The binder, an antibody Fv, covers a mixed surface on the mite group 2 allergen Lep d 2 from Culex pipiens. Its heavy chain (HC) lies against a largely hydrophobic loop, its light chain (LC) meets two arginines on the target's strands, and both chains touch a glycine-rich loop with exposed backbone. All structures and binding changes described here are computed predictions, not observations.

Target sequence: MLKFILVVLVPVLVKSDSASFRACPNGAPAPASVTIQGCSVPPCILRRGQTLKAEVRGIVSPVSTENVQAYTRISLGGVSLGIVMPEELVDACKVIQCPVEAGVALNYTFSYPALYLPILHINVKVRFGLQAGTTQIGCVEFDGIVL

Starting binder: VH: EVQLVQSGPELKKPGASVKVSCKASGYTFTNAVINWVRQAPGQGLEWMGWIYIETRKPTYADDFKGRFVFSLDTSVSTAYLQISSLKAEDTAVYYCERIRRGSNWGQGTLVTVSS VL: DIQVTQSPSSLSASVGDRVTITCITSTDIQNYLNWYQQKPGKVPKLLISGADTLKPGVPSRFSGSGSGTDFTLTISSLQPEDVATYYCLQDDESIRTFGQGTKVEIK

Computed backbone of the complex, before any changes:
């Protein structure tokens, strides 16, 4: 019997194909799975300046679109830290094949190099998402600890 | 106990400058964000922007880009708001708010701009 | 820019009444909405963050709900000490926006 004490000390069984995540509270479609590089079980340890990668699989867009924008949000106790996707990373069509067709699954790796974390020693919620204008294509949320 | 103490009221003429201070006590002046909020007489709250203490990097709301400058002096645990080329419509109470694991407000600083 | 419309602008209610204040945003802000209280002559105080999370020391008669564009602050049983102006704050992007405020008074 394997016991998990995620908040304290206990080593856990690692599943490389799935990490705990939540749907975003905006109705965005949840993807099939998420793999967070260097983090098997949230809360994930986050360090200033690291590259944060999250491979998100099975994103199914509700619309067909020629343009897809990537976004990120990081918050502390429900208060935003004003951290947004760097401008050069907003155009997801540089990485995925666009146009995107409604109902067709896609995969996307969110890669946030040089993670900007201006407040240390806090618990955060991290969100990564794709959108077309105001229409949400997919979004995930997971917990982090900034060290 | 975290306390933010702001400088006293200011009476200025149009075209002058003012510097409002917000001094922190009861904690280390690190790892937090300082918001600046304006409240004109009889009006609601207006977010002006914020500055991160560790990076000293400010962000301003659009209406506050230009004449409004946030700065810090960490040696005296103090955040500053400087307003240049004062106008009558800058008459307001100016608040600082510190956010880290909670929210703490300064008592406000009344700036009156009158000829 | 995200527009925030808060209603009503003012209300009067009796002690013990249920009070409801709403904020509507022009775009989907997920749950990035906070509620502040400013008592007469006092500094603002954060009551609720993340649409529904009560801050420590806030009485349980306060609650928040909503997501997306429609948000509600509820005072389940109004008390004399709740006389204040209440503000919502949208907090989704790098820019924050206060609602216009709701002045709550006792009849």
């Amino acid at each position: 019997m394997l016991k998990f004490i995620l908040v304290v000390l206990v080593p856990v069984l690692v599943k490389s194909d799935s990490a705990s995540f939540r749907a975003c509270p905006n109705g965005a479609p949840a993807p099939a799975s998420v793999t967070i590089q260097g983090c098997s079980v949230p809360p994930c340890i986050l360090r200033r300046g690291q590259t944060l990668k999250a491979e998100v699989r099975g994103i199914v867009s509700p619309v067909s679109t020629e343009n897809v924008q990537a976004y990120t949000r990081i918050s502390l106790g429900g208060v935003s830290l004003g951290i947004v996707m760097p401008e050069e990373l907003v155009d997801a069509c540089k990485v995925i094949q666009c146009p995107v067709e409604a109902g067709v699954a896609l995969n996307y790796t969110f890669s946030y190099p040089a993670l900007y974390l201006p407040i240390l020693h806090i618990n955060v919620k991290v969100r990564f998402g794709l959108q077309a204008g105001t229409t949400q294509i997919g979004c995930v949320e997971f917990d982090g600890i900034v060290l | 106990e975290v306390q933010l103490v702001q400088s006293g009221p200011e009476l200025k003429k149009p075209g002058a400058s003012v510097k409002v201070s917000c001094k922190a006590s009861g904690y280390t002046f690190t790892n937090a964000v300082i918001n600046w909020v304006r409240q004109a007489p009889g009006q609601g709250l207006e977010w002006m922007g914020w500055i991160y203490i560790e990076t000293r990097k400010p962000t301003y709301a659009d209406d506050f880009k230009g004449r409004f400058v946030f700065s810090l002096d960490t040696s005296v645990s103090t955040a500053y708001l400087q307003i240049s080329s004062l106008k009558a419509e800058d008459t307001a109470v100016y608040y600082c708010e510190r956010i880290r694991r909670g929210s703490n407000w300064g008592q406000g600083t009344l700036v009156t701009v009158s000829s | 820019d995200i527009q925030v419309t808060q209603s009503p602008s003012s209300l009067s209610a009796s002690v013990g009444d249920r009070v409801t204040i709403t904020c509507i945003t022009s775009t989907d802000i997920q749950n990035y909405l906070n509620w502040y209280q400013q008592k007469p002559g006092k500094v603002p105080k954060l009551l609720i963050s993340g649409a529904d999370t009560l801050k420590p020391g806030v009485p349980s008669r306060f609650s928040g709900s909503g997501s997306g564009t429609d948000f509600t602050l509820t005072i389940s049983s109004l008390q004399p000490e709740d006389v204040a102006t209440y503000y919502c704050l949208q907090d989704d992007e790098s820019i924050r926006t206060f609602g216009q405020g709701t002045k709550v008074e006792i009849k």

Numbering is sequential along each chain and follows no antibody scheme. Binder residues carry HC or LC, and residues without a prefix belong to the target. Each variant is built on the best design so far, the incumbent, and compared with it.

## Variant 1: LC N31D

LC N31, in CDR-L1, rests against P25 and hydrogen-bonds to R127. Assessed against the target, LC N31D gives a predicted gain in affinity and becomes the incumbent.

Aspartate keeps the P25 contact and turns the hydrogen bond into a salt bridge. The likely benefit is a negative charge placed beside the arginine with almost no change in shape.

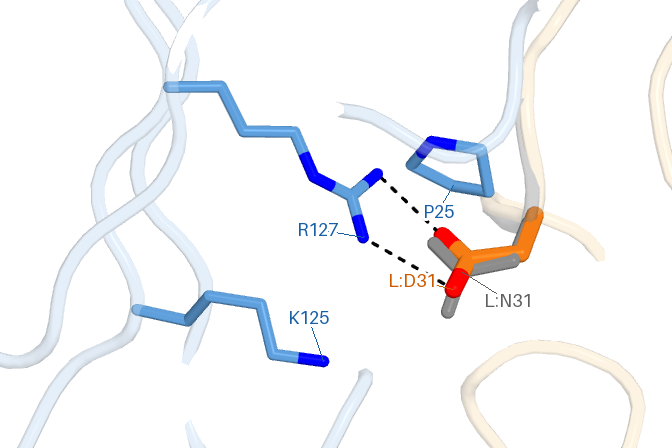
LC N31D beside P25, K125 and R127, with the old side chain gray, the new one orange and the target's residues blue. Dashes in these pictures mark polar contacts in a single prediction; the discussion ignores those that don't recur across predictions.

## Variant 2: HC R100V/LC E93W

HC R100, in CDR-H3, hydrogen-bonds to the backbone of L120 and H121, while LC E93, in CDR-L3, only grazes R73, S80 and G82. With HC R100V/LC E93W, the modelled complex seems about as tightly bound, and the incumbent stays.

Valine trades the backbone bonds for contact with I119, and tryptophan lies against R73 and V84. Elsewhere, HC N31 leaves L120 and HC Y52 leaves I119. Gains and losses may simply cancel.

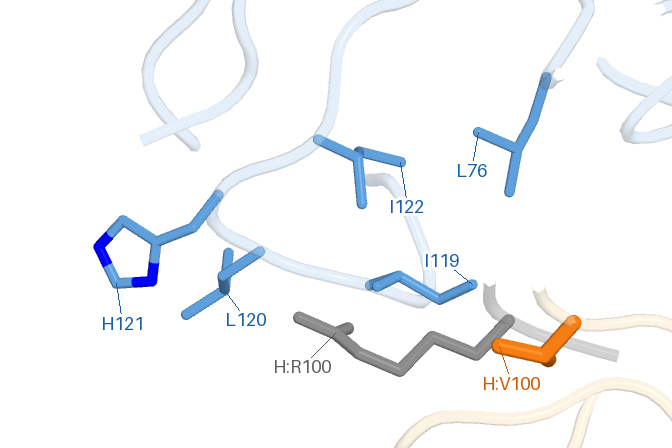
HC R100V with L76 and the target loop from I119 to I122.

## Variant 3: HC E54V/LC D31S

HC E54, in CDR-H2, lightly touches R48 and P118, and LC D31 holds the salt bridge to R127. With HC E54V/LC D31S, the binder is predicted to grip the target far worse.

No reliable pose emerges, so there are no new contacts to read. Both changes remove a negative charge near a target arginine, a plausible cost that cannot be divided between them.

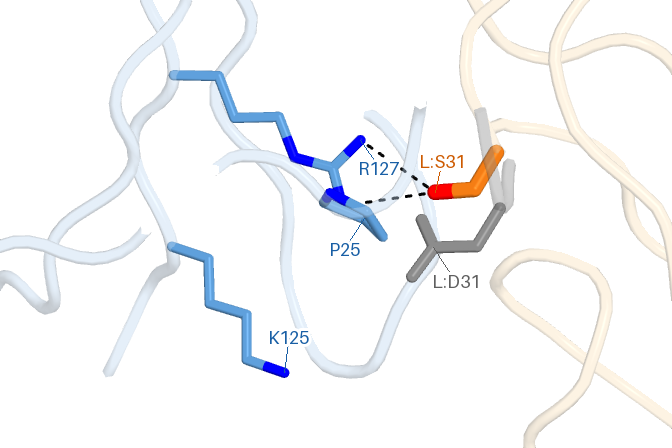
LC D31S with P25, K125 and R127.

## Variant 4: LC S49Y

LC S49, a framework residue next to CDR-L2, hydrogen-bonds to the G77 backbone and sits against G78. For the binder carrying LC S49Y, the computed association is disfavored relative to the incumbent.

Tyrosine touches both glycines but lacks the serine's bond. New contacts form elsewhere, yet the hydrogen bonds from LC G50 to G78 and from LC Y32 to R127 disappear. The ring probably takes up too much room for a close fit to this loop.

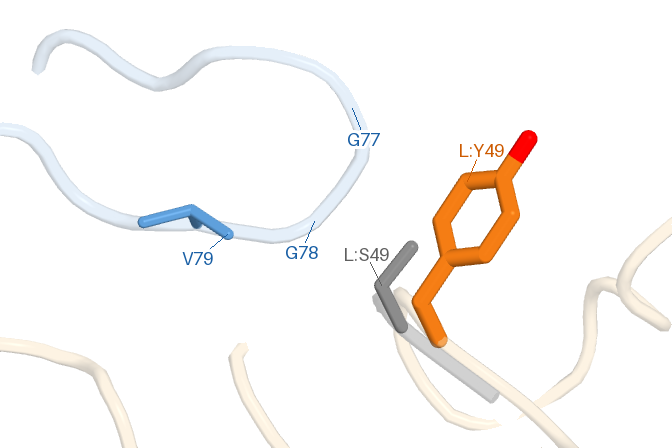
LC S49Y with G77, G78 and V79.

## Variant 5: LC Y32R/G50S

LC Y32, in CDR-L1, lies against R73 and R127 and hydrogen-bonds to the latter. LC G50, in CDR-L2, pairs backbone to backbone with G78. According to the prediction, LC Y32R/G50S makes the binder worse at holding the target.

The new arginine leaves both target arginines for the G78 backbone, while serine only brushes G78. Charge repulsion and the lost backbone pairing could each contribute.

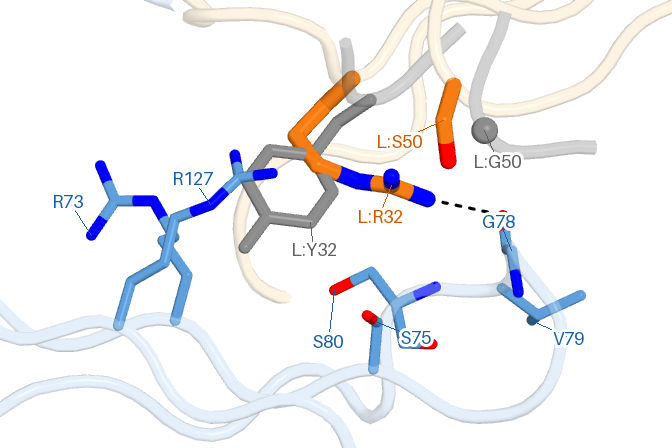
LC Y32R/G50S with R73, G78, S80 and R127.

## Variant 6: LC D28L

LC D28, in CDR-L1, makes only marginal contact with N26. The LC D28L variant is expected to bind less tightly than the incumbent.

Leucine reaches T134 and LC Q30 gains a hydrogen bond to N26, while HC N31 loses I119. These contacts do not explain the result. One possibility is that negative charge helps near this basic surface even without a direct partner.

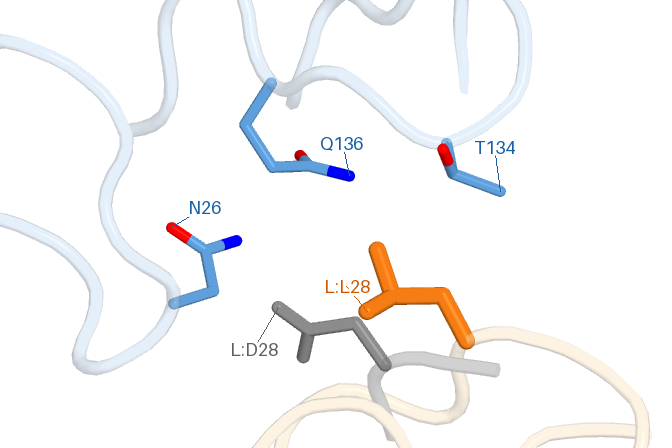
LC D28L with N26, T134 and Q136.

## Variant 7: HC Y52D/LC Q30K/LC Y32L

HC Y52, in CDR-H2, hydrogen-bonds to the L81 backbone and covers P118 and I119. LC Q30 touches N26 and bonds to R127, and LC Y32 spans R73 and R127. The three changes together give a large predicted loss in affinity.

The binder cannot be placed with confidence. Chemistry suggests several causes: aspartate faces a hydrophobic patch, lysine approaches an arginine, and two aromatic rings are gone.

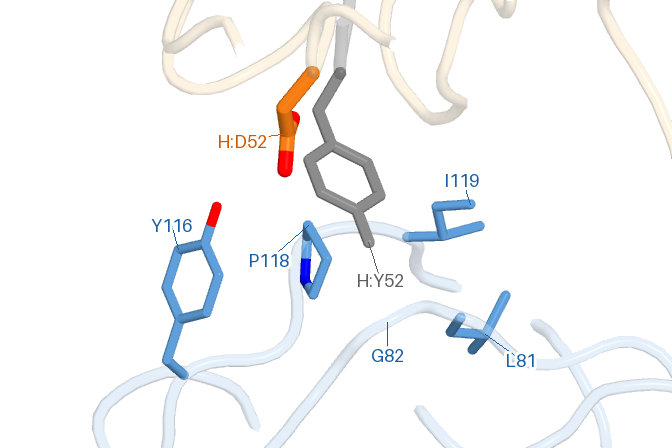
HC Y52D, with the variant laid onto the earlier design's pose, beside L81, Y116, P118 and I119.

## Variant 8: LC S49L

The incumbent still has LC S49, bonded to the G77 backbone and touching G78. With LC S49L, the modelled complex seems more loosely bound.

Leucine touches G78, but its side chain cannot hydrogen-bond. The bonds from LC G50 to G78 and from LC K55 to G77 also go. Tyrosine and leucine both cost predicted affinity here, suggesting that the loop suits a small polar neighbor.

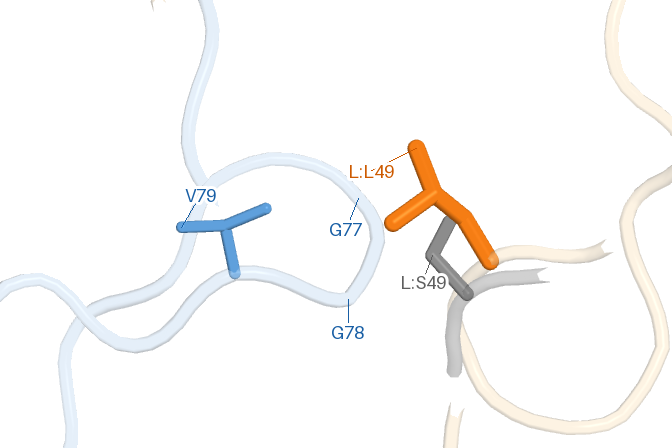
LC S49L with G77, G78 and V79.

## Variant 9: HC R100K/LC G50L/LC K55A

All three original residues bond to target backbone: HC R100 at L120 and H121, LC G50 at G78, and LC K55, in CDR-L2, at G77. With HC R100K/LC G50L/LC K55A, the predicted grip is much weaker.

Lysine merely skims L76 and G77, leucine leans on G78, and alanine has no stable contact. HC R101 also loses its bond to H121, and LC Y32 its bond to R127. The combined loss of polar contacts probably matters, though no single change can be blamed.

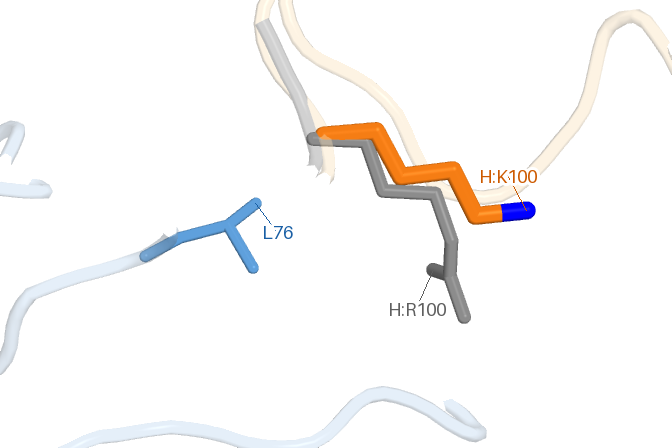
HC R100K near L76, with the old binder laid onto the new pose.

## Variant 10: HC T55I/LC T53N/LC E93K

HC T55, in CDR-H2, touches Y116. LC T53, in CDR-L2, has no stable contact, and LC E93 grazes R73, S80 and G82. For the binder carrying HC T55I/LC T53N/LC E93K, the computed association is favored over the incumbent, and all three changes carry forward.

Isoleucine meets P118, asparagine brushes G78, and lysine rests on V84 despite bringing its charge close to R73. HC E54 also gains a salt bridge to R48. That bridge and the nonpolar contacts may outweigh the repulsion, but the credit belongs to the set.

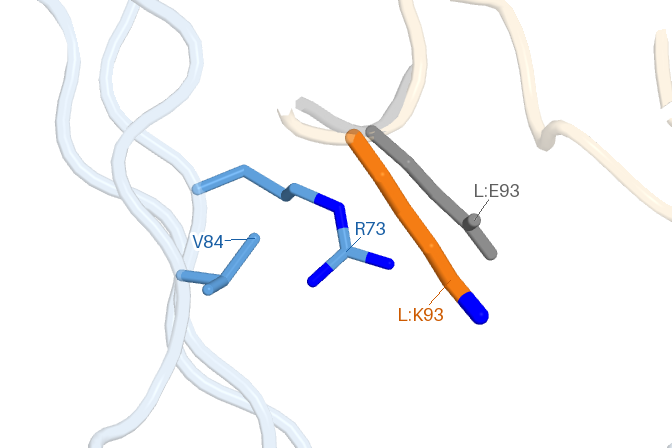
LC E93K with R73 and V84.

## Variant 11: LC Y32F/D91M/S94T

LC Y32 touches R73 and R127 and bonds to R127. In CDR-L3, LC D91 holds S80 through hydrogen bonds involving both backbones, while LC S94 skims G82 and V84. According to the prediction, LC Y32F/D91M/S94T makes the binder far worse at holding the target.

Phenylalanine contacts R73, S75, S80 and R127 but has no hydroxyl to offer. Methionine gives up S80 for V79, and threonine grazes G82. The HC E54 bridge to R48 is lost too. Nonpolar contact seems a poor replacement for these polar bonds.

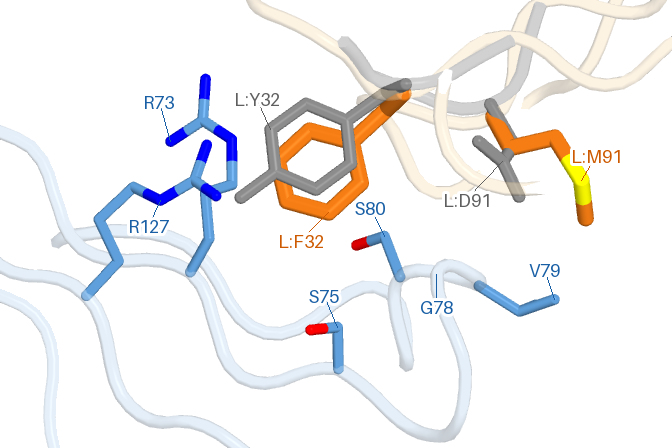
LC Y32F/D91M with R73, V79, S80 and R127.

## Variant 12: LC K55S

LC K55 donates a hydrogen bond to the G77 backbone. The LC K55S variant is predicted to bind less tightly than the incumbent.

Serine makes no lasting contact, probably because it is too short, and LC D92 loses its backbone bond to R73. The cost could arise locally or from a shift in how the chain sits, so it does not establish that lysine is required.

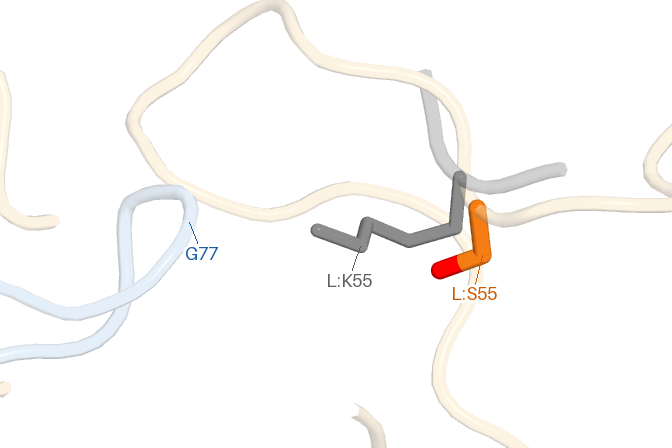
LC K55S with G77.

## Variant 13: HC K57I/LC Y32W/LC G50H

HC K57, in CDR-H2, has no stable target contact. LC Y32 lies against R73 and R127, and LC G50 pairs with G78. Assessed against the target, HC K57I/LC Y32W/LC G50H shows a large computed loss in affinity.

Isoleucine just reaches Y116. Tryptophan covers R73, S75, S80 and R127, and histidine touches G78, but neither keeps its predecessor's hydrogen bond. Other bonds to G77, S80 and L120 also go, suggesting that the added bulk unsettles the wider interface.

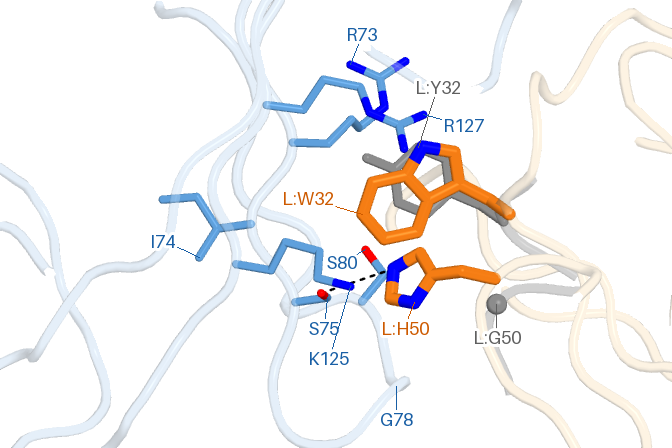
LC Y32W/G50H with R73, G78, S80 and R127.

## Variant 14: HC R100V/LC Y32K

In this incumbent, HC R100 bonds to the L120 and H121 backbone and touches I122, while LC Y32 still spans R73 and R127. With HC R100V/LC Y32K, the modelled complex seems far more loosely bound.

Valine only brushes L76, and lysine keeps R73 but loses R127. LC D91 gains a bridge to R73 while losing a bond to S80. The same valine appeared in variant 2 without a net cost, which points tentatively to the lysine among arginines, although the backgrounds differ.

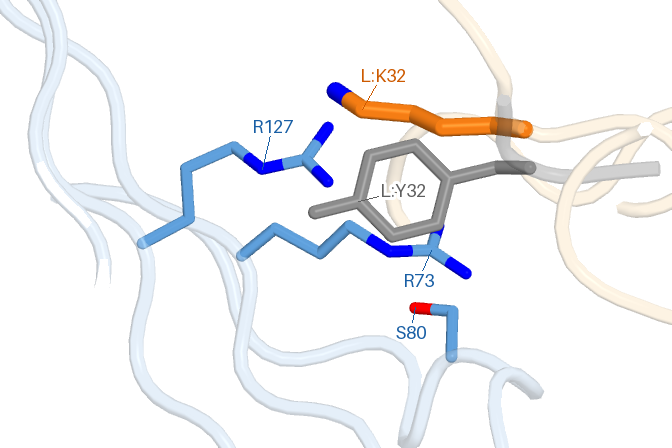
LC Y32K with R73, S80 and R127.

## Variant 15: LC Y32M

Here LC Y32, the partner of R73 and R127, changes alone. With LC Y32M, the binder is expected to grip the target worse.

Methionine settles on S80 and leaves both arginines. This isolates the value of the tyrosine, which likely comes from a flat ring suited to arginine side chains together with a hydroxyl that bonds to R127.

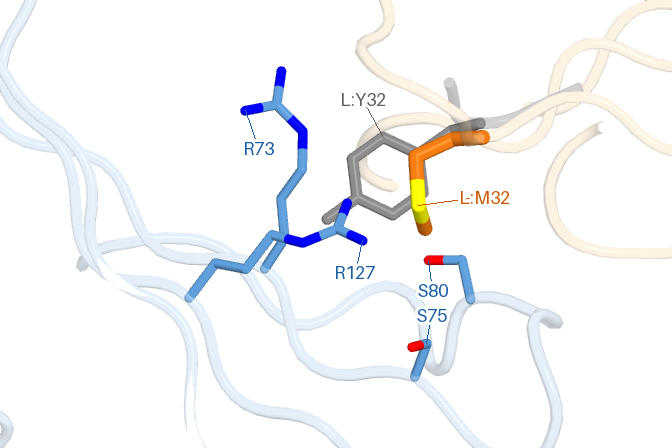
LC Y32M with R73, S75, S80 and R127.

## Variant 16: LC K55E/D92E

LC K55 bonds to the G77 backbone. LC D92, in CDR-L3, holds R73 through a salt bridge and a backbone hydrogen bond. For the binder carrying LC K55E/D92E, the predicted association is favored over the incumbent, and both changes are kept.

LC E92 preserves both links to R73, while LC E55 has no stable contact. HC V33 gains contact with P118, HC Y52 with Y116 and HC E54 with R48, although HC R100 loses its backbone bonds and LC S49 its bond to G77. A longer reach to R73 or a more negative light chain may help, but neither change is tested alone.

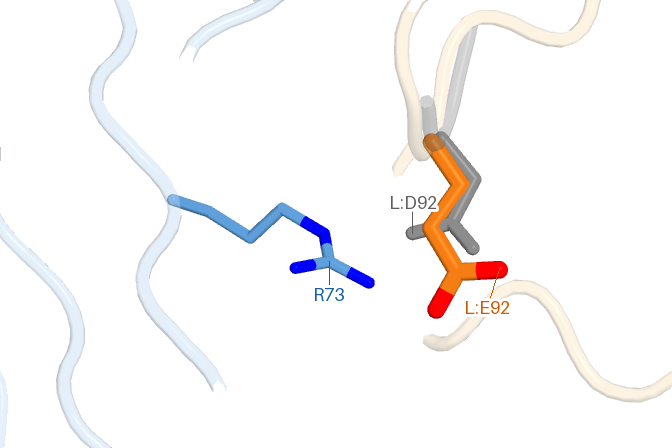
LC D92E with R73.

## The resulting design

Variant 16 is the best design overall, with far better predicted binding than the start. It carries HC T55I and LC N31D/T53N/K55E/D92E/E93K.

Final binder: VH: EVQLVQSGPELKKPGASVKVSCKASGYTFTNAVINWVRQAPGQGLEWMGWIYIEIRKPTYADDFKGRFVFSLDTSVSTAYLQISSLKAEDTAVYYCERIRRGSNWGQGTLVTVSS VL: DIQVTQSPSSLSASVGDRVTITCITSTDIQDYLNWYQQKPGKVPKLLISGADNLEPGVPSRFSGSGSGTDFTLTISSLQPEDVATYYCLQDEKSIRTFGQGTKVEIK

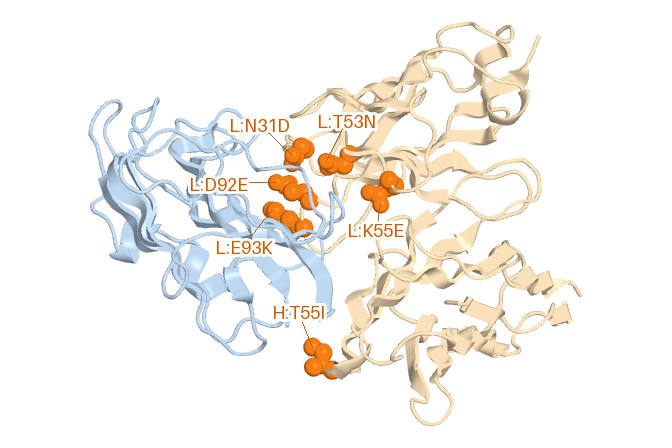
The whole final complex, with the target pale blue, the binder pale orange and the side chains that differ from the start as orange spheres.

## What this target wants

At R127 and R73, the predictions favor acidic partners and a tyrosine: aspartate at LC 31, an acid at LC 92 and LC Y32 against both arginines, with LC Q30 adding hydrogen bonds. Single changes directly support LC D31 and LC Y32.

Along the glycine-rich loop, they favor small residues that can bond to backbone, namely LC S49 and LC G50, together with LC D91 at S80. Over L81, G82 and the stretch from Y116 to L120, the favored design mainly uses aromatic and aliphatic side chains: HC V33, HC W50, HC Y52, HC I55 and HC I99. HC N31 bonds to L120 and HC E54 pairs with R48. These heavy-chain roles rest on modelled contacts and combined changes, so they are less certain.

The predictions argue against bulk at LC 49 and probably LC 50, against replacing LC Y32, and against trading the acids of CDR-L1 for neutral residues. Added contact area is generally not favored when it costs the hydrogen bonds to G78, S80 or R127.